# Shaping a nanobody against an IrrE N-terminal-like domain

The target is an IrrE N-terminal-like domain-containing protein from the Terrabacteria group, possibly a single domain of it.

Target sequence: MFDPWRMLRSMPQVTLLWVDLAEKSAVTNGVDTVWLDKHLLQVERRCSLTHELIHIERGYTSCQSASEELSVRAETARRLIPFSALLEQKRWSRSTEEIADCLWVTPRVLLDRIELLEPLEQMQFFVLDTEAAC

Starting nanobody (VHH): QVQLQESGGGLVQPGGSLRLSCAASGDVRSLLYMGWYRQSPGKQRELVATISLMGRIKHVYSVKGRFTISRENAKNAWYLQMNSLKPEDTGVYYCHAIDLNLRDSWGQGTQVTVSS

Here is the predicted structure of the unmutated complex.
Amino acid sequence: MFDPWRMLRSMPQVTLLWVDLAEKSAVTNGVDTVWLDKHLLQVERRCSLTHELIHIERGYTSCQSASEELSVRAETARRLIPFSALLEQKRWSRSTEEIADCLWVTPRVLLDRIELLEPLEQMQFFVLDTEAAC
Amino acid sequence: QVQLQESGGGLVQPGGSLRLSCAASGDVRSLLYMGWYRQSPGKQRELVATISLMGRIKHVYSVKGRFTISRENAKNAWYLQMNSLKPEDTGVYYCHAIDLNLRDSWGQGTQVTVSS
Repeated sequence: MFDPWRMLRSMPQVTLLWVDLAEKSAVTNGVDTVWLDKHLLQVERRCSLTHELIHIERGYTSCQSASEELSVRAETARRLIPFSALLEQKRWSRSTEEIADCLWVTPRVLLDRIELLEPLEQMQFFVLDTEAAC
Repeated sequence: QVQLQESGGGLVQPGGSLRLSCAASGDVRSLLYMGWYRQSPGKQRELVATISLMGRIKHVYSVKGRFTISRENAKNAWYLQMNSLKPEDTGVYYCHAIDLNLRDSWGQGTQVTVSS
């Protein structure tokens, strides 16, 4: 299972600093430093750290296109939410908030993951509620 | 909840073109996915193409290069441009949407018939 704290430990050149970021959850220089807002909830820490570490992994520095940022959001969601985990939570399904809570991600990361579904995955995920259980 | 209305189906010769339209009304808040499915006689309903809120487009392989999905956010509408139609494309085409609460909505379907 993916764990951004284990990923951070595997990157000894990367420093994590806890700061007050007022309007942002996290920031990175894309090289060796991640700043996390010290007021984040644990789930927000998990998602924000993953996001910034992927920036560093890809070498994306402070000046990025919208498409580069979207690709980082996509990879963040893929690492945090395997499709099998997403499908399994849908079977207990209530709401996006409940699914996100069970997967230990923010609702934004969950929606990003759902945005990435391939055609066969879309059929499994969206049609599952309309079929009788086997 | 959202109500969906298809238009643009009909009878066309092989090699011809059609443009399907889907208009959404009601609670047209942030739709997460908008798309088209089709059902050929004797087969299960299959996804044809989707476009997501962020603009990601997916097509099944059998229509790649021939069909194009697009959307018009100001009108809460999306379209399927179908070119180079084949008899195998015959079926009932349904528009489909999923909202941010994972609720889906289906249109009633429009018949597309491709024959000589």

Numbering runs sequentially along each chain and follows no antibody scheme. All structures and binding effects here are computed, and only experiments could confirm them.

The site is mostly helical, mixing nonpolar target residues such as I114, P119, M123 and F126 with polar E115, E118 and Q122. The binder's Y33, in CDR1, lies against I114, E115, Q122 and F126. CDR2 makes polar contacts, CDR3 reaches target T96, F125 and F126, and framework residues Y37 and L47 cover target M123.

Each variant is made from and compared with the baseline, the best design so far.

## 1. S52R

Replacing the binder's CDR2 serine with arginine is predicted to diminish binding. S52 hydrogen-bonds to target E115. Arginine could in principle pair with that glutamate, but the variant has no reliable modelled pose, perhaps because the long side chain lacks room.

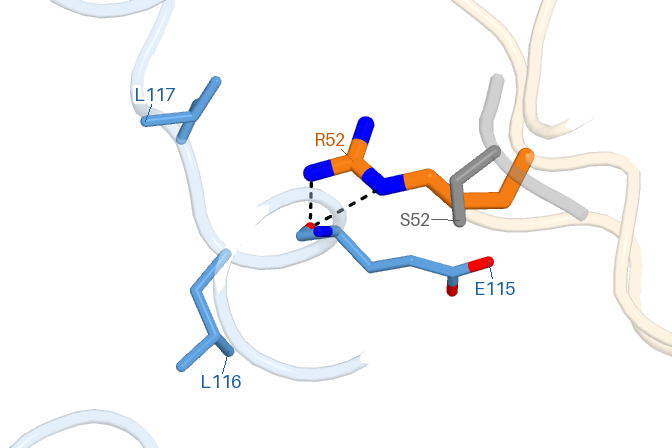
S52R near target E115, L116 and L117, with the old side chain gray, the new one orange and target residues blue. These views use one predicted model apiece and draw its polar contacts as dashes; some don't hold up in repeat predictions, and the text doesn't count them.

## 2. Y33S

Y33S, in CDR1, scores below the baseline. The tyrosine hydrogen-bonds to the backbone of target I114 and E115 while resting against both, as well as Q122 and F126. With serine, the binder cannot be placed confidently. Serine keeps a hydroxyl but probably lacks the ring's reach and packing surface.

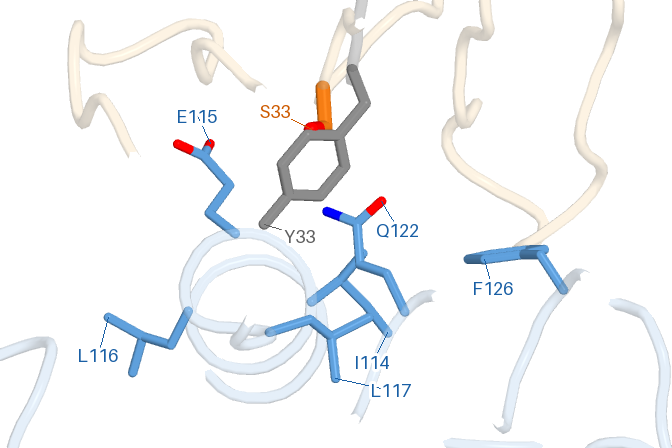
Y33S beside target I114, E115, Q122 and F126.

## 3. Y33N/S52R/N101Q

Y33N/S52R/N101Q alters all three CDRs and is expected to reduce affinity sharply. It replaces the binder's well-connected Y33, the S52 that bonds to target E115, and N101, which only grazes target T96. No dependable pose emerges. S52R is unfavorable alone and losing the ring probably adds to the cost, but the shares cannot be separated.

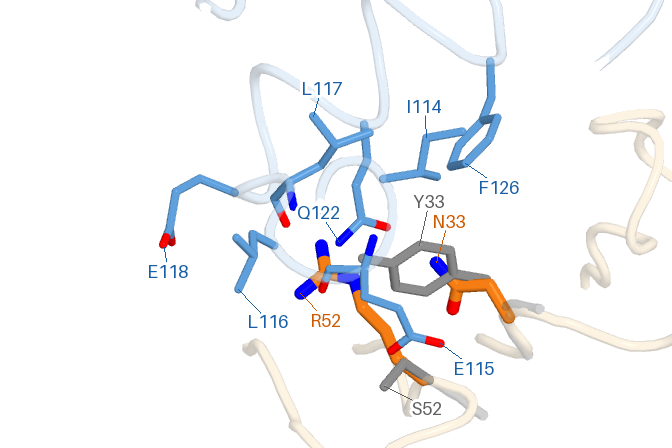
Y33N/S52R near target I114, E115, Q122 and F126, with the variant laid onto the earlier pose.

## 4. R56S

With R56S in CDR2, the design scores below the baseline. The arginine only brushes target E115 and L116, and the serine variant's placement is uncertain. Such faint starting contacts do not explain the loss.

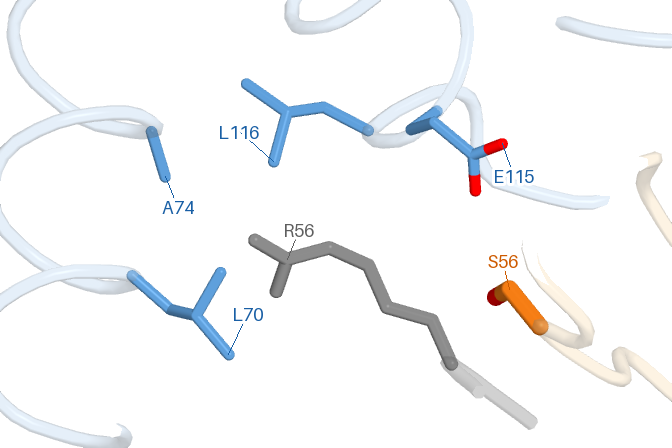
R56S with target L70, A74, E115 and L116.

## 5. R56T

Threonine at the same binder position scores about level with the baseline. It trades arginine's glancing contacts for a hydrogen bond to target E115, while binder Y33 loses its packing against target Q122. These changes may offset each other, and the starting design stays in place.

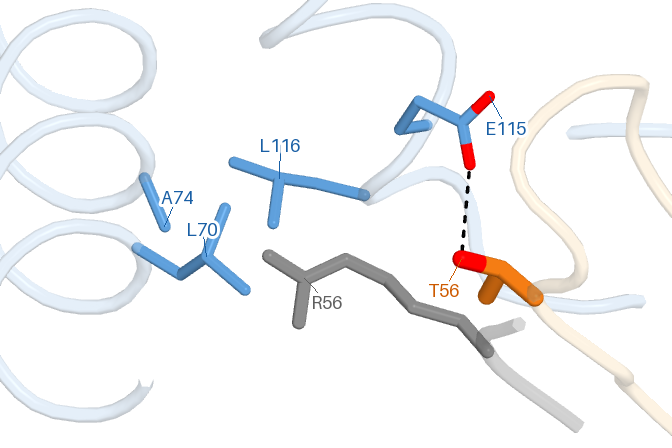
R56T with target L70, A74, E115 and L116.

## 6. K58A

The CDR2 mutation K58A is predicted to boost binding. Lysine forms a salt bridge with target E118, whereas alanine sits against target P119. Exposed salt bridges often contribute little, because pairing costs both hydration and side-chain freedom, so a compact nonpolar contact may be the better bargain. K58A is carried forward.

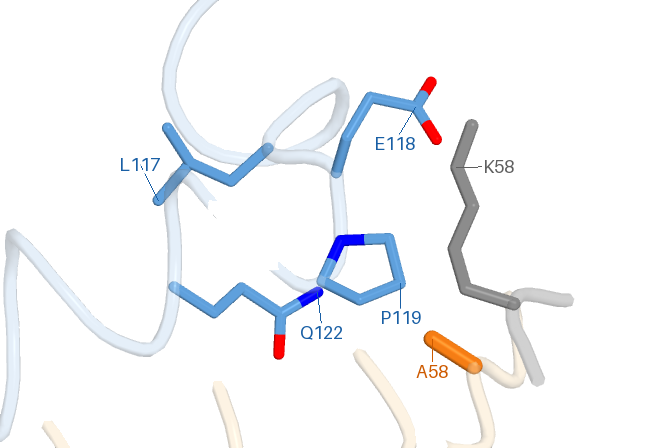
K58A near target L117, E118, P119 and Q122.

## 7. I98F

I98F, in CDR3, is expected to enhance affinity greatly. Isoleucine contacts target F126, while phenylalanine reaches both F125 and F126, suggesting that a broad ring suits this aromatic patch.

Elsewhere, binder Y33 gains a hydrogen bond to the backbone of target L117, and framework Q44 meets target L128. Binder A58 loses contact with target P119, as does binder L102 with target I114 and F125. The baseline becomes K58A/I98F.

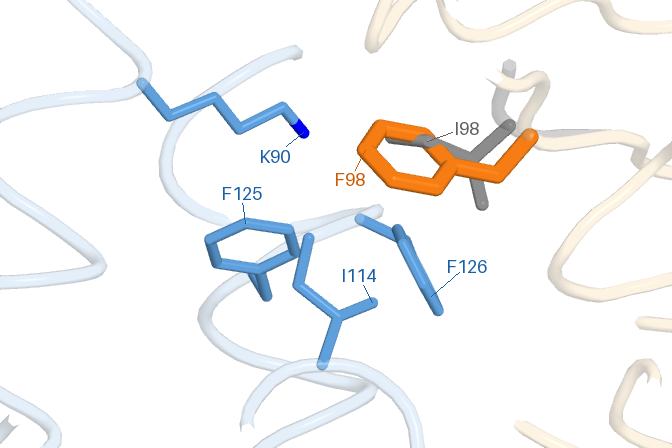
I98F among target K90, I114, F125 and F126.

## 8. M54R/R56T/N101A

M54R/R56T/N101A leaves predicted binding essentially unchanged and is not kept. In the current baseline, binder R56 bonds to the backbone of target E115 and L117, touches L116 and forms a salt bridge with E118. T56 instead rests on target P119 and bonds to Q122 through its own backbone, possibly an even trade. Binder M54 packs against target E115, which R54 merely skims, and position 101 stays peripheral.

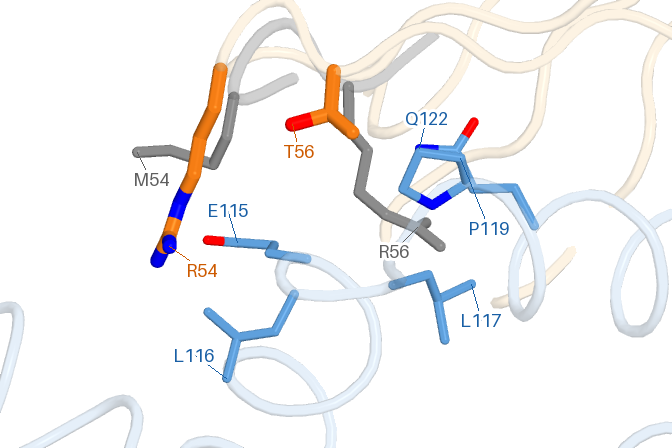
M54R/R56T near target E115, L116, P119 and Q122, with the old binder laid onto the new pose.

## 9. N101A

On its own, N101A scores on a par with the baseline, which is retained. The CDR3 asparagine lightly touches target R94 and S95, and alanine just reaches R94, so there seems little to lose by removing the amide.

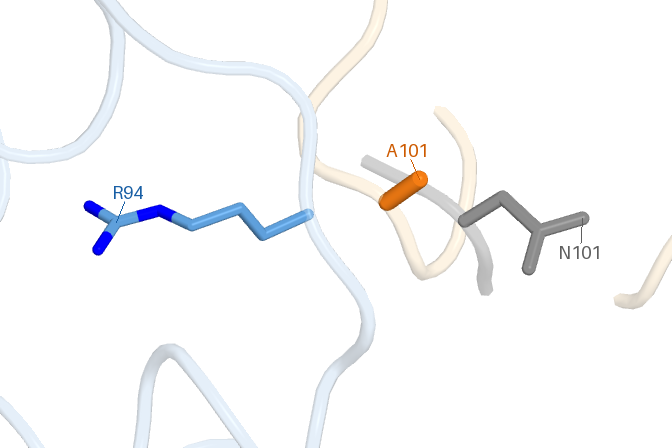
N101A beside target R94.

## 10. L53S/M54V/R56T

The CDR2 combination L53S/M54V/R56T scores above the baseline. Where leucine hardly meets target E115, S53 hydrogen-bonds to it, a natural role for a hydroxyl beside a glutamate. V54 keeps methionine's packing against target E115 and adds L116. T56 again exchanges arginine's network for packing on target P119 and a backbone hydrogen bond to Q122.

The pose also shifts. Binder L32 moves from target L111 and I114 to E115, while binder Y37 leaves target V127 to touch L128 and bond to the F126 backbone. Shorter side chains may let the loop settle more snugly, but no single mutation can take the credit. All three join the baseline.

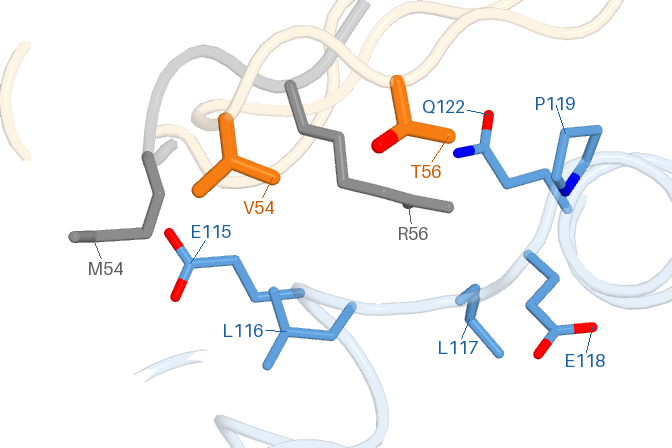
M54V/R56T with target E115, L116, E118, P119 and Q122.

## 11. N101D

Adding a negative charge to CDR3 with N101D makes no appreciable difference to expected affinity. Both side chains sit at the fringe of target T96. Binder L100 and L102 pick up contacts with target L111 and I114, respectively, without evident benefit, and asparagine stays.

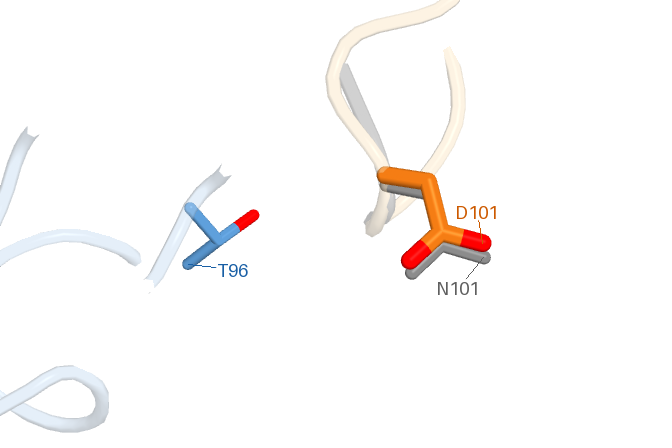
N101D beside target T96.

## 12. N101A

Made on the updated baseline, N101A again scores about the same and is set aside. Alanine, like asparagine, scarcely meets target T96, and binder L102 gains contact with target I114. Position 101 appears tolerant because it does little at the interface.

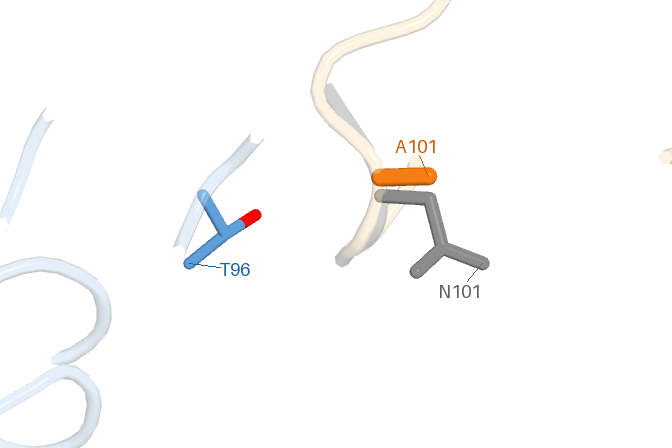
N101A beside target T96.

## 13. I57L/A58T/H59L

Mutating consecutive CDR2 residues, I57L/A58T/H59L, is predicted to diminish binding. Binder I57 grazes target P119 and Q122, and H59 grazes target M123, but neither leucine holds a steady contact. T58 keeps alanine's packing against target P119 and replaces its packing against Q122 with a hydrogen bond.

The binder shifts, returning its L32 from target E115 to L111 and I114 and bringing its Y37 against target F126. Its Y33 loses the bond to target L117 and the contact with Q122. That disturbance may outweigh the new hydrogen bond, though the mutation responsible is unknown.

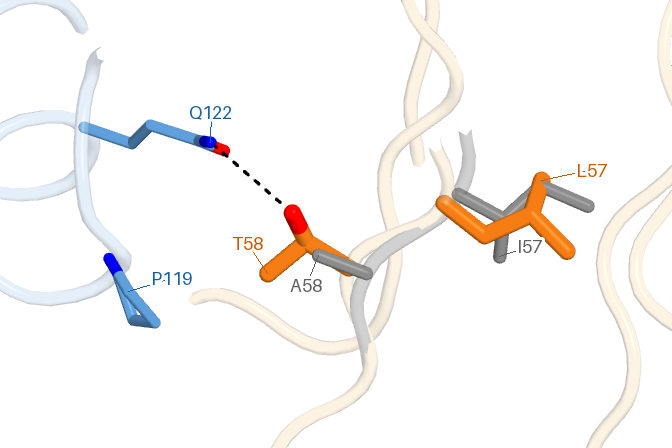
I57L/A58T near target P119 and Q122, with the old binder laid onto the new pose.

## 14. T56Y

T56Y, in CDR2, scores far below the baseline. Threonine's packing against target P119 and backbone bond to Q122 disappear, and tyrosine only brushes E115. As the pose moves, binder Y37 and R45 lose target L128, and Y37 loses its bond to target F126. Contacts return between binder L32 and target L111 and I114, and between binder Y37 and target V127. The rigid ring probably cannot fit where threonine sits.

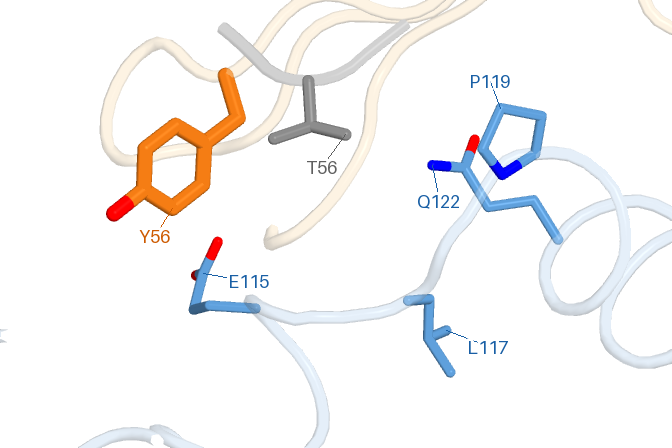
T56Y with target E115, L117, P119 and Q122.

## 15. I57P

Predicted binding holds steady with I57P, which is not adopted. Isoleucine and proline both make only marginal contact with target P119 and Q122, and binder L100 gains packing against target L111. This part of CDR2 apparently accepts proline's restricted backbone.

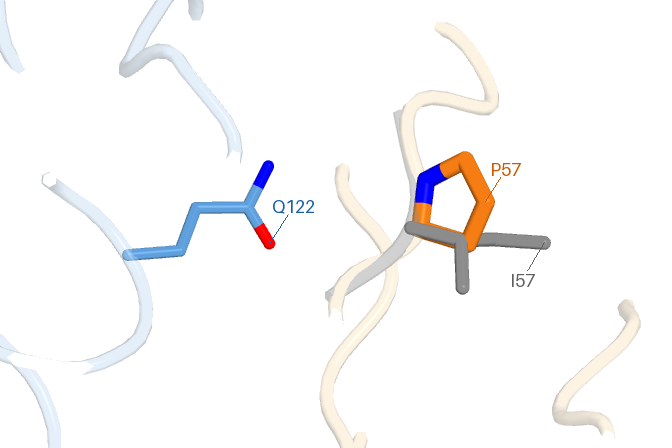
I57P beside target Q122.

## 16. I51G

I51G is expected to reduce affinity severely. This CDR2 isoleucine hardly reaches target Q122, yet the glycine variant has no trustworthy pose. Direct contacts do not account for this. The side chain may brace the loop from within, a support that flexible glycine cannot provide.

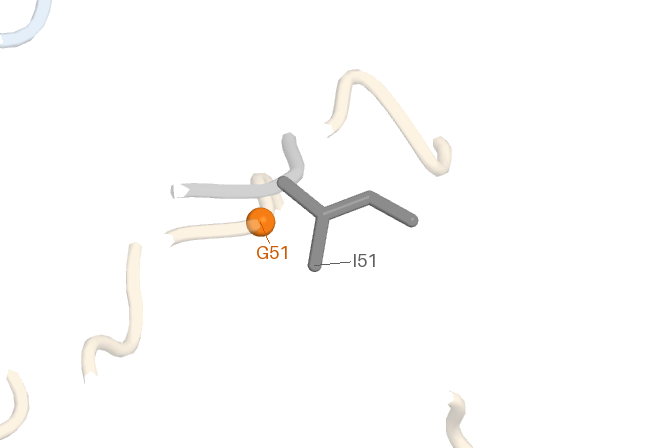
I51G, with no target residue close enough to be drawn.

## The resulting design and what the target wants

The best design is variant 10, which carries L53S/M54V/R56T/K58A/I98F. It scores far above the starting nanobody, and its interface is predicted with confidence.

Final sequence: QVQLQESGGGLVQPGGSLRLSCAASGDVRSLLYMGWYRQSPGKQRELVATISSVGTIAHVYSVKGRFTISRENAKNAWYLQMNSLKPEDTGVYYCHAFDLNLRDSWGQGTQVTVSS

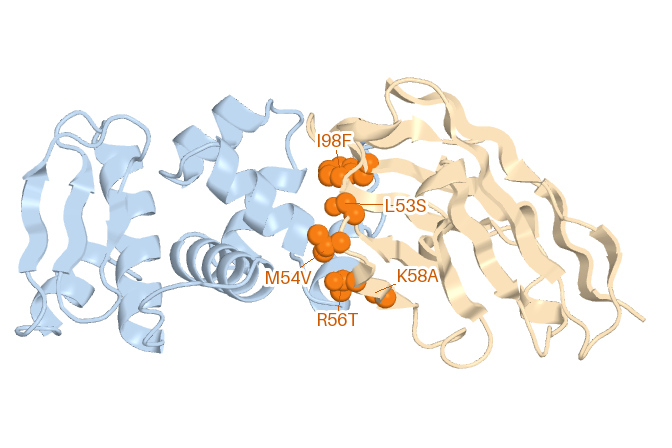
The final complex, with the target pale blue, the binder pale orange and side chains that differ from the start as orange spheres.

The predictions favor aromatic anchors on the binder: tyrosine at 33 to pack into the site and bond to the backbone of target I114, E115 and L117, and phenylalanine at 98 against target F125 and F126. Framework residues Y37, R45, L47 and W106 extend the interface across target M123, F126 and L128.

In CDR2, they favor compact side chains. Binder S53, V54 and T56, supported as a set, face target E115, L116, P119 and Q122, alongside alanine at 58 and the hydrogen bond from binder T50 to target Q122. Binder position 101 tolerates alanine or aspartate and 57 tolerates proline, with no predicted gain.

The predictions argue against shrinking binder Y33, putting glycine at 51 or arginine at 52, using serine or tyrosine at 56, and combining I57L/A58T/H59L.